User: The target is 4-amino-4-deoxychorismate lyase from Cytophagales.
Target sequence: MSQLIETIRVQKGEFYHLSYHEQRMQRVWKGLFNISPPWSLQEVLSKTSVPLNGLYKCRLTYDTKVKDVAFEPYEPRRVGSLKMIYNDTISYDHKFKDRTVLNELFSQRGDKDDVLIIKNKLVTDTSYANILFRKGSEWFTPSSCLLQGTTRQRLIDEKKIKVEEISVDMITSFESFRIINSMLLDEAPEITVGHIIN
Starting antibody Fv, numbered sequentially along each chain: VH: QVQLQESGPGLVEPSGTLSLTCAVSGGSISRGYFWTWVRQTPGTGLEWIGEILNEILPYYNPSLKSRVTISVDKSKNQFSLKLSSVIAADTAAYYCARIDAIVDLIDYWGQGTLVTVSS VL: DIQMTQSPSSLSASVGDRVSITCRASQNIEKFLNWYQQKPGKAPKLLINAAKKRQSGVPSRVSGSGSGTDFTLTISSLQSEDFATYYCQQDENDLLTFGQGTKVEIK

Modelled complex:
Amino acid sequence: MSQLIETIRVQKGEFYHLSYHEQRMQRVWKGLFNISPPWSLQEVLSKTSVPLNGLYKCRLTYDTKVKDVAFEPYEPRRVGSLKMIYNDTISYDHKFKDRTVLNELFSQRGDKDDVLIIKNKLVTDTSYANILFRKGSEWFTPSSCLLQGTTRQRLIDEKKIKVEEISVDMITSFESFRIINSMLLDEAPEITVGHIIN
Amino acid sequence: QVQLQESGPGLVEPSGTLSLTCAVSGGSISRGYFWTWVRQTPGTGLEWIGEILNEILPYYNPSLKSRVTISVDKSKNQFSLKLSSVIAADTAAYYCARIDAIVDLIDYWGQGTLVTVSS
Amino acid sequence: DIQMTQSPSSLSASVGDRVSITCRASQNIEKFLNWYQQKPGKAPKLLINAAKKRQSGVPSRVSGSGSGTDFTLTISSLQSEDFATYYCQQDENDLLTFGQGTKVEIK
């Protein structure tokens, strides 16, 4: 059975947005096993030694059992440019530990910082983040994302972003983009769409 | 402390069904655990047979899958093993066990019971 | 399936000897390897989990090492209570696979 990952932001000893990580795990268990998880993130994390200073990535690896909980110091990487890559067969609807397909696409980025994956003419994700696009004062996220990210869902619930079908042809109608995930939250730099290269 | 005790017939005829029950005491069958069967022969050593989570999610050793059923009777606080179409190679000591899903470890074993498949 | 190969299948040793038992996985199992001790007529007893993590009540002379595909259980100074059969077991996936066992006998 494939192993899954939750990547949780830890800053000054505090876990960020655990309820969204719990909800994602519930979708995984329903989708793969048709039951609720037999344990909670809170139960698991209460048994760990949490780093009290600095910014860490907490990586939970699991299948039906907890396989690993690891803390790694986190330094954000700058992403200022994206290479468009077309792939109509990709599927990554759960956060699998096996990232082979995403890594193969990432390797095609050339001199850009990451890829933007286009599936069936629709914008999806980068290799490790959801994407937002700005038009005026509004932010939009592709309805065709590959992975339902925890930050994506949180920003939808907080009414800070709107879900939209975004085709590859629509990219130039937006002014800028921002990548989001559980570590970056919504704090990554805003970059003009001219840095998305075909 | 949690205790596990196997019971069932020690002798089974070839092509018959091996049927064992594990009684759980000092705790109850609950959601965070896998209820597990392992067997052992001098020739093959320890072999995991299978396990069950939440009364409904079984996992079986592929080599045995077509012949194995593991089930839970929560009202009796017991879980069971059935192995159909037995052969001489199924002669073994059979252990029930519990796996804690959070730490991924067998934390309690039964005492083991010998089952002989007569030829 | 992940196959676990233990070596040697048996060994003879004296009290005070250093013994090592190896376990090889057919594919990368990271750190997901456990070691068990079993005495005749008893259920196996967990000694080491996650390749290196000694269980409560296990003496410091018993240690585990390795990662990936190659793992070692070492008893640095064998005592009379260490004469038993030892098994490695992988739990990287949902198929719990044991090695064939290593019998440690008194010389």

Reply: All structures and binding outcomes here are computed predictions, with no experiments behind them.

User: What happens in the first trial, VH Phe34→Gln + VH Ala101→Gln + VH Asp104→Tyr?

Reply: Computed binding goes down sharply. In the parent sequence, all three residues lie against target Lys65, VH Phe34 from CDR-H1 and the others from CDR-H3. VH Asp104 also forms a salt bridge with target Lys67, which tyrosine cannot do. The variant has no reliable placement, and no single substitution can be blamed.

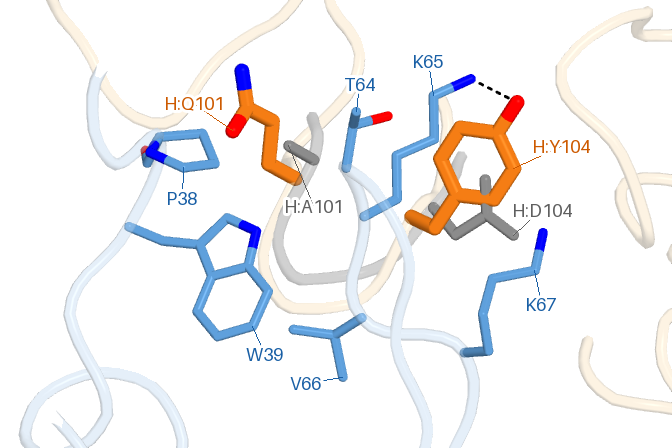
VH Ala101→Gln + VH Asp104→Tyr near target Lys65, Val66 and Lys67, with old side chains gray, new ones orange and target residues blue. Throughout, dashed lines are the polar contacts of just the one model drawn; the text follows the consensus of the predictions, so the two can differ.

User: What about VL Glu30→Arg + VL Phe32→Asn, in CDR-L1?

Reply: Predicted affinity is about the same, so the parent sequence stays. A salt bridge to target Lys97 gives way to two neighboring positive charges, and VL Asn32 only grazes target Lys67, where the ring used to rest. Both changes look unfavorable, so the contacts don't explain this tolerance.

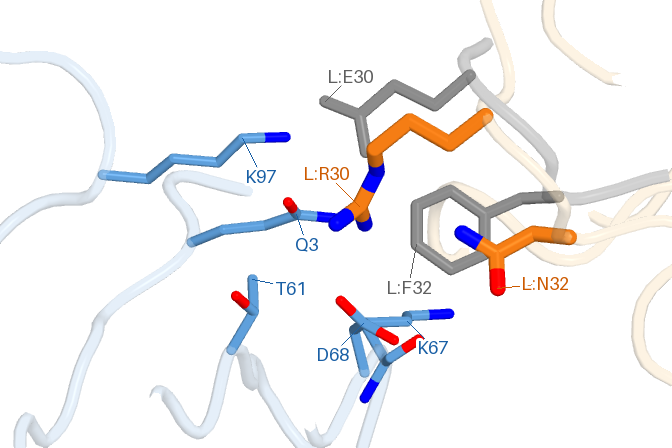
VL Glu30→Arg + VL Phe32→Asn with target Lys67, Asp68 and Lys97.

User: And VH Ala101→Leu?

Reply: This is predicted to boost binding and enters the parent sequence. Leucine keeps alanine's contact with target Lys65 and its backbone hydrogen bond to target Val66, while also reaching target Pro38 and Trp39. Covering those nonpolar loop residues probably explains the gain. Target Lys65 also trades its salt bridge with VH Glu51 for one with VH Asp104.

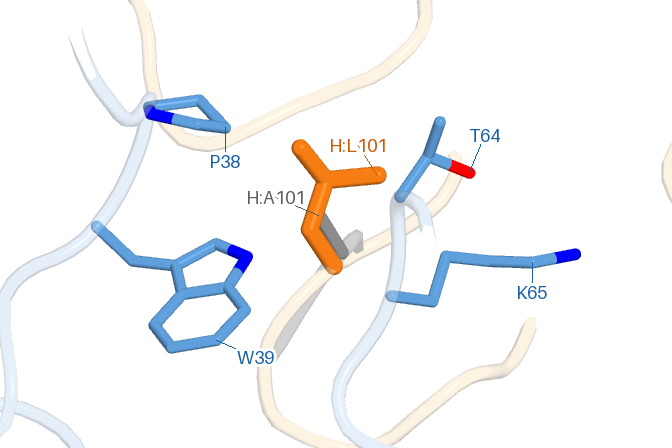
VH Ala101→Leu with target Pro38, Trp39 and Lys65.

User: How does VH Val103→Glu fare, also in CDR-H3?

Reply: It ranks far worse and is dropped. The valine has no consistent partner on the target, and the variant cannot be placed with confidence, so contacts offer no explanation.

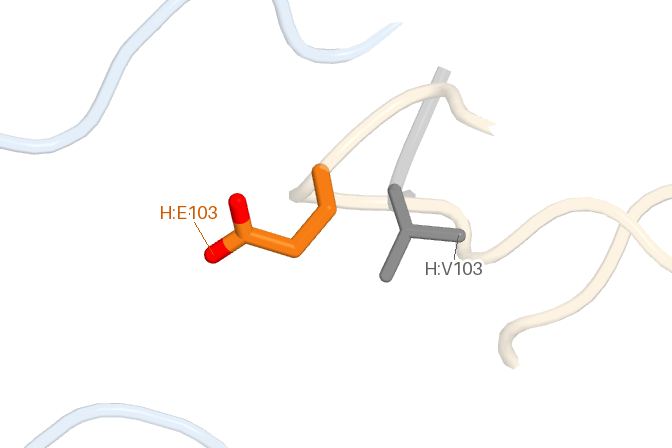
VH Val103→Glu, with no target residue close enough to be drawn.

User: What about VH Ile56→Val + VH Leu101→Tyr + VL Leu96→Val?

Reply: The combination is expected to hurt badly. VH Ile56 in CDR-H2 rests on target Ile35, and VL Leu96 in CDR-L3 just brushes target Lys65. Valine shortens both, while tyrosine may be too bulky for leucine's place beside target Pro38 and Trp39. With no dependable model of the complex, the cause stays open.

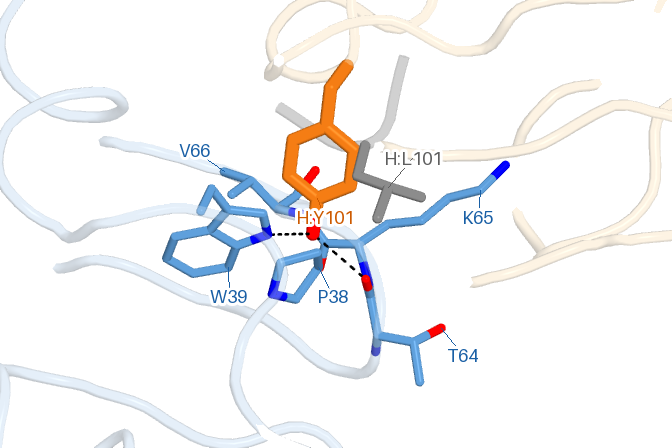
VH Leu101→Tyr with target Pro38, Trp39 and Lys65.

User: What does VH Asn54→Leu + VH Asp104→Asn do?

Reply: Predicted affinity is much lower. In CDR-H2, VH Asn54 lightly touches target Ile35, and leucine adds only a faint contact with target Pro38. VH Asn104 still lies against target Lys65 but loses the salt bridges to it and to target Lys67. The missing charge is the likelier cause, though it isn't tested alone.

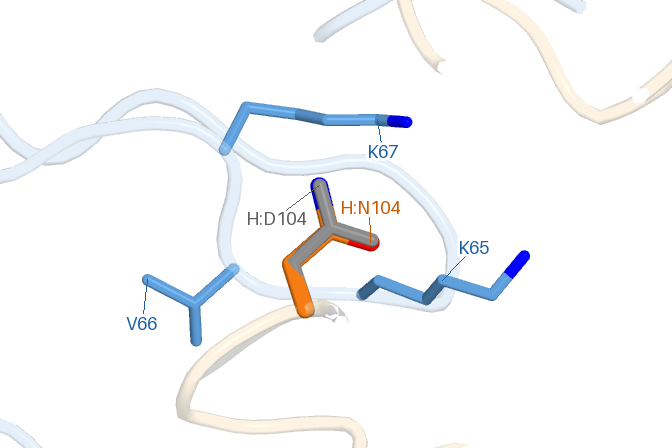
VH Asp104→Asn with target Lys65, Val66 and Lys67.

User: And VH Val103→Glu + VL Phe32→Tyr?

Reply: Computed binding goes up, and both join the parent sequence. VH Glu103 forms a salt bridge with Lys47 on a target helix, where valine had no partner, and VL Tyr32 keeps the ring against target Lys67. The same glutamate ranks far worse alone, so the tyrosine appears to matter, although its contacts don't show why.

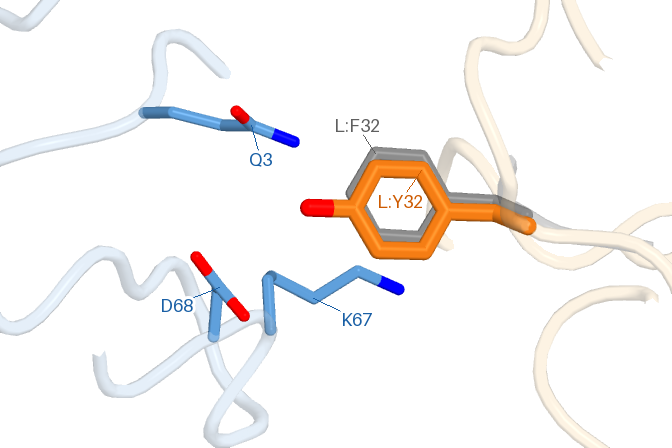
VL Phe32→Tyr with target Gln3, Lys67 and Asp68.

User: How about VH Leu57→Gln + VL Glu30→Asp?

Reply: This pair is predicted to diminish binding greatly. VH Leu57 in CDR-H2 sits against target Phe33, and VL Glu30 pairs with target Lys97, but the variant's position is too uncertain to assign new contacts. Since an earlier variant tolerates arginine at VL 30, the polar glutamine beside an aromatic ring is the stronger suspect.

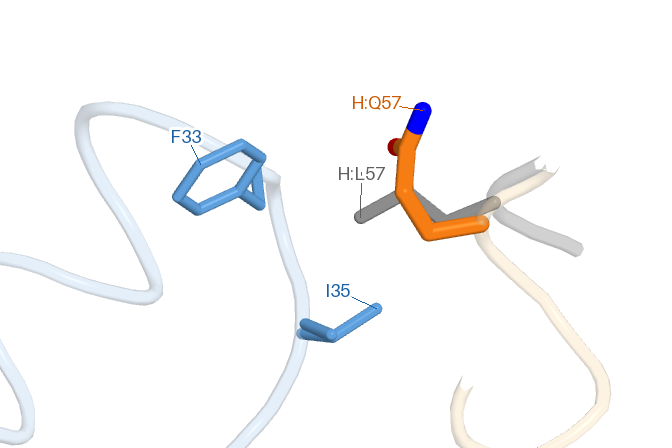
VH Leu57→Gln, overlaid on the parent sequence's pose, with target Phe33 and Ile35.

User: What follows from VL Glu30→Ser + VL Tyr32→Asp + VL Asp91→Gly?

Reply: The design ranks much worse. VL Asp91 in CDR-L3 bridges target Lys65 and Lys67, while the other two original residues engage target Lys97 and Lys67. None of the replacements keeps a lasting contact, and the antibody settles differently. Removing two partners of target Lys67 together may be the main cost.

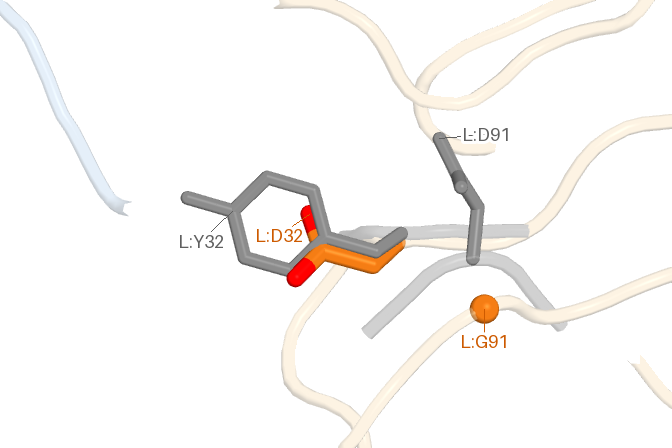
VL Asp91→Gly + VL Tyr32→Asp, with the old binder overlaid on the new pose and no target residue near enough to draw.

User: What about VH Leu53→Tyr + VH Leu101→Asn?

Reply: Computed binding goes down steeply, and no trustworthy pose emerges. VH Leu53 in CDR-H2 nestles against target Trp29, Ile35 and Pro38, and VH Leu101 covers target Pro38 and Trp39. Tyrosine may crowd the first site, and polar asparagine may suit the second poorly, but their effects can't be separated.

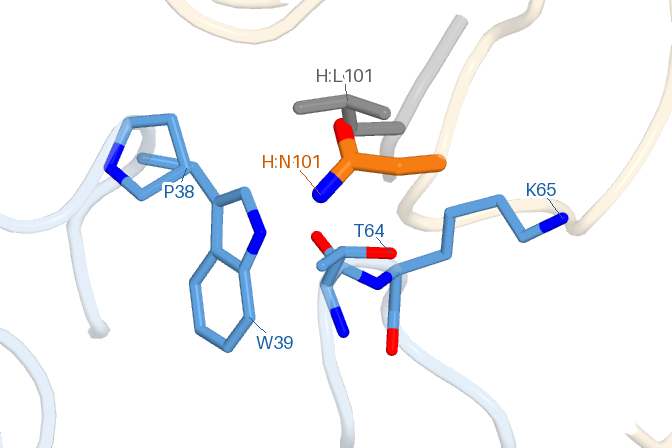
VH Leu101→Asn, overlaid on the parent sequence's pose, with target Pro38, Trp39 and Lys65.

User: And VL Asp91→Trp?

Reply: On its own, it is expected to hurt considerably. Tryptophan keeps the backbone hydrogen bond to target Lys67 and leans against that residue, but both salt bridges vanish. The antibody shifts, separating VH Leu53 from target Trp29. Since the glycine-containing variant also fares poorly, lost charge seems a better explanation than bulk alone.

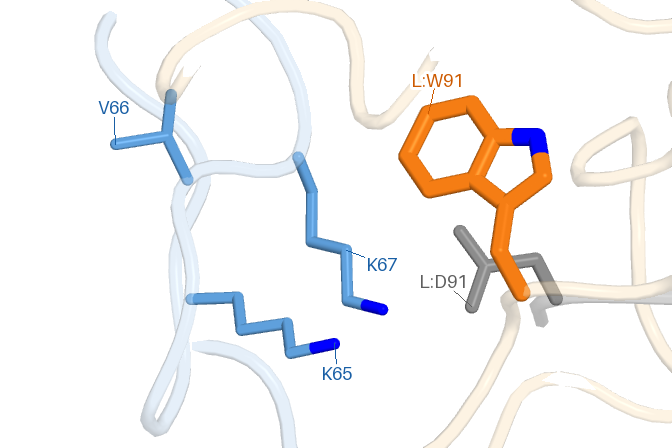
VL Asp91→Trp with target Lys65, Val66 and Lys67.

User: How does VH Phe34→Ile + VH Asp104→Met + VL Asp91→Val do?

Reply: Predicted affinity is far lower. VH Ile34 and VH Met104 still touch target Lys65, but the ring's contact with target Thr64 is gone, and VL Val91 only skims target Lys67. The salt bridges from both aspartates disappear and the antibody moves. This fits the idea that nonpolar contact cannot replace charge at these lysines.

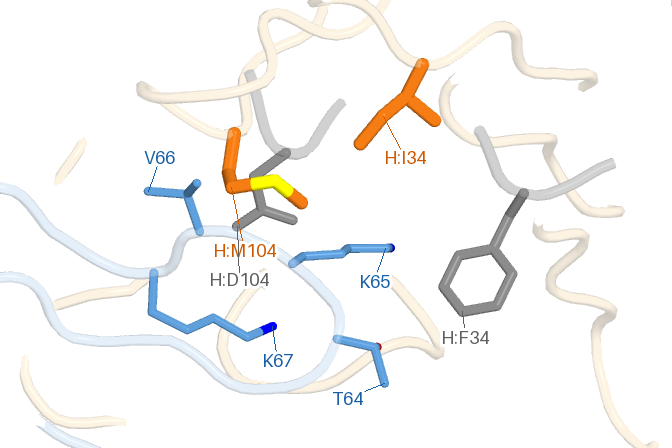
VH Asp104→Met + VH Phe34→Ile with target Thr64, Lys65 and Lys67.

User: What about VL Asp94→Val, in CDR-L3?

Reply: It is predicted to diminish binding severely. The aspartate lies near the like-charged target Asp63, so removing it might look attractive, but it also touches and hydrogen-bonds to target Thr64. Valine leaves the complex without a convincing arrangement. This spot may prefer a polar side chain, though the reason is uncertain.

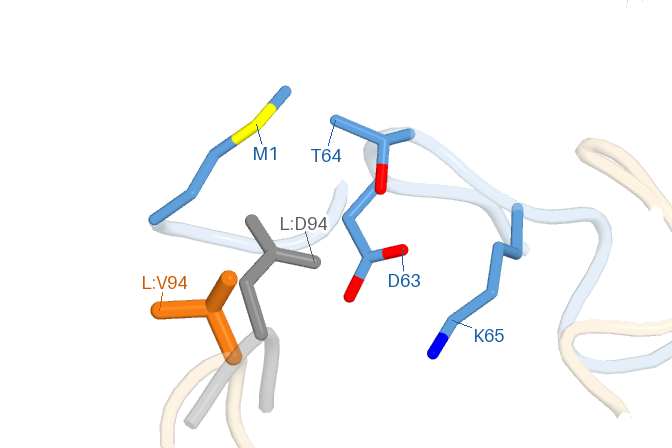
VL Asp94→Val, overlaid on the parent sequence's pose, with target Asp63 and Thr64.

User: And VH Ser30→Gly + VH Asn54→Leu + VH Tyr59→Phe?

Reply: This ranks better, and all three are kept. VH 30 in CDR-H1 stays out of regular contact, and VH Leu54 only brushes target Ile35 and Ser36, where asparagine rested on Ile35. In CDR-H2, VH Phe59 meets target Phe33, whereas tyrosine lay on target Thr64. That aromatic pairing may help, but no substitution is isolated.

Elsewhere, VL Tyr32 gains a hydrogen bond to the backbone of target Lys67. The VH Asp104 bridge to target Lys65 and the VL Asp94 hydrogen bond to target Thr64 are lost, so neither seems essential. Leucine's acceptance at VH 54 also points to VH Asp104→Asn as the problem in their earlier pairing.

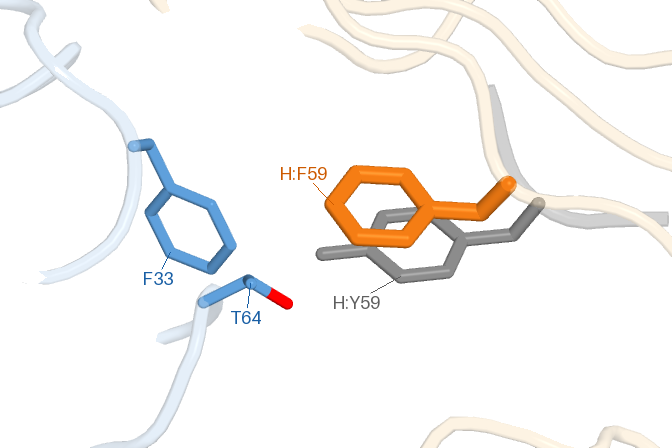
VH Tyr59→Phe with target Phe33 and Thr64.

User: Which design is best overall?

Reply: The one from that trial, which ranks far better than the start and has a confidently predicted interface. It carries VH Ser30→Gly + VH Asn54→Leu + VH Tyr59→Phe + VH Ala101→Leu + VH Val103→Glu + VL Phe32→Tyr.
Final sequence: VH: QVQLQESGPGLVEPSGTLSLTCAVSGGSIGRGYFWTWVRQTPGTGLEWIGEILLEILPFYNPSLKSRVTISVDKSKNQFSLKLSSVIAADTAAYYCARIDLIEDLIDYWGQGTLVTVSS VL: DIQMTQSPSSLSASVGDRVSITCRASQNIEKYLNWYQQKPGKAPKLLINAAKKRQSGVPSRVSGSGSGTDFTLTISSLQSEDFATYYCQQDENDLLTFGQGTKVEIK

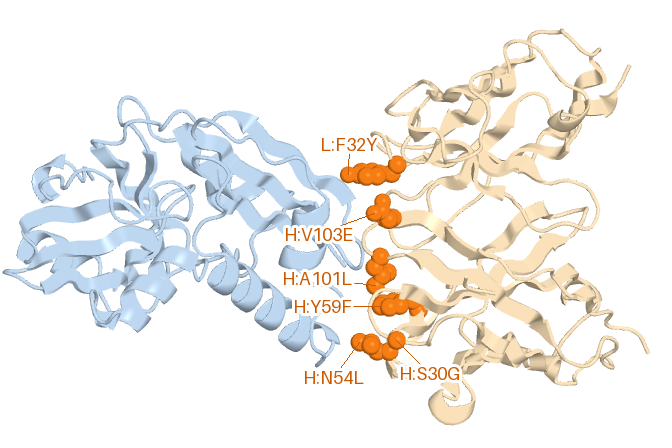
The final complex, with the target pale blue, the binder pale orange and side chains that differ from the start as orange spheres.

User: What does this target want from a binder?

Reply: The predictions favor acidic side chains around target Lys65 and Lys67, most clearly aspartate at VL 91 and probably at VH 104. They also favor nonpolar cover for target Trp29, Phe33, Ile35, Pro38 and Trp39. Leucine at VH 101 has the most direct support, with VH Leu53, Ile56, Leu57, Phe59 and Ile102 completing that surface. VH Arg31, which pairs with target Glu43, and VH Phe34, against target Thr64 and Lys65, are retained but never tested alone.

Glutamate at VH 103, facing target Lys47, is favored only in the company of VL Tyr32, while the salt bridge from VL 30 looks dispensable. The predictions argue against neutralizing the two central aspartates or placing valine at VL 94. More tentatively, they discourage polar or bulky aromatic replacements for the leucines at VH 53, 57 and 101.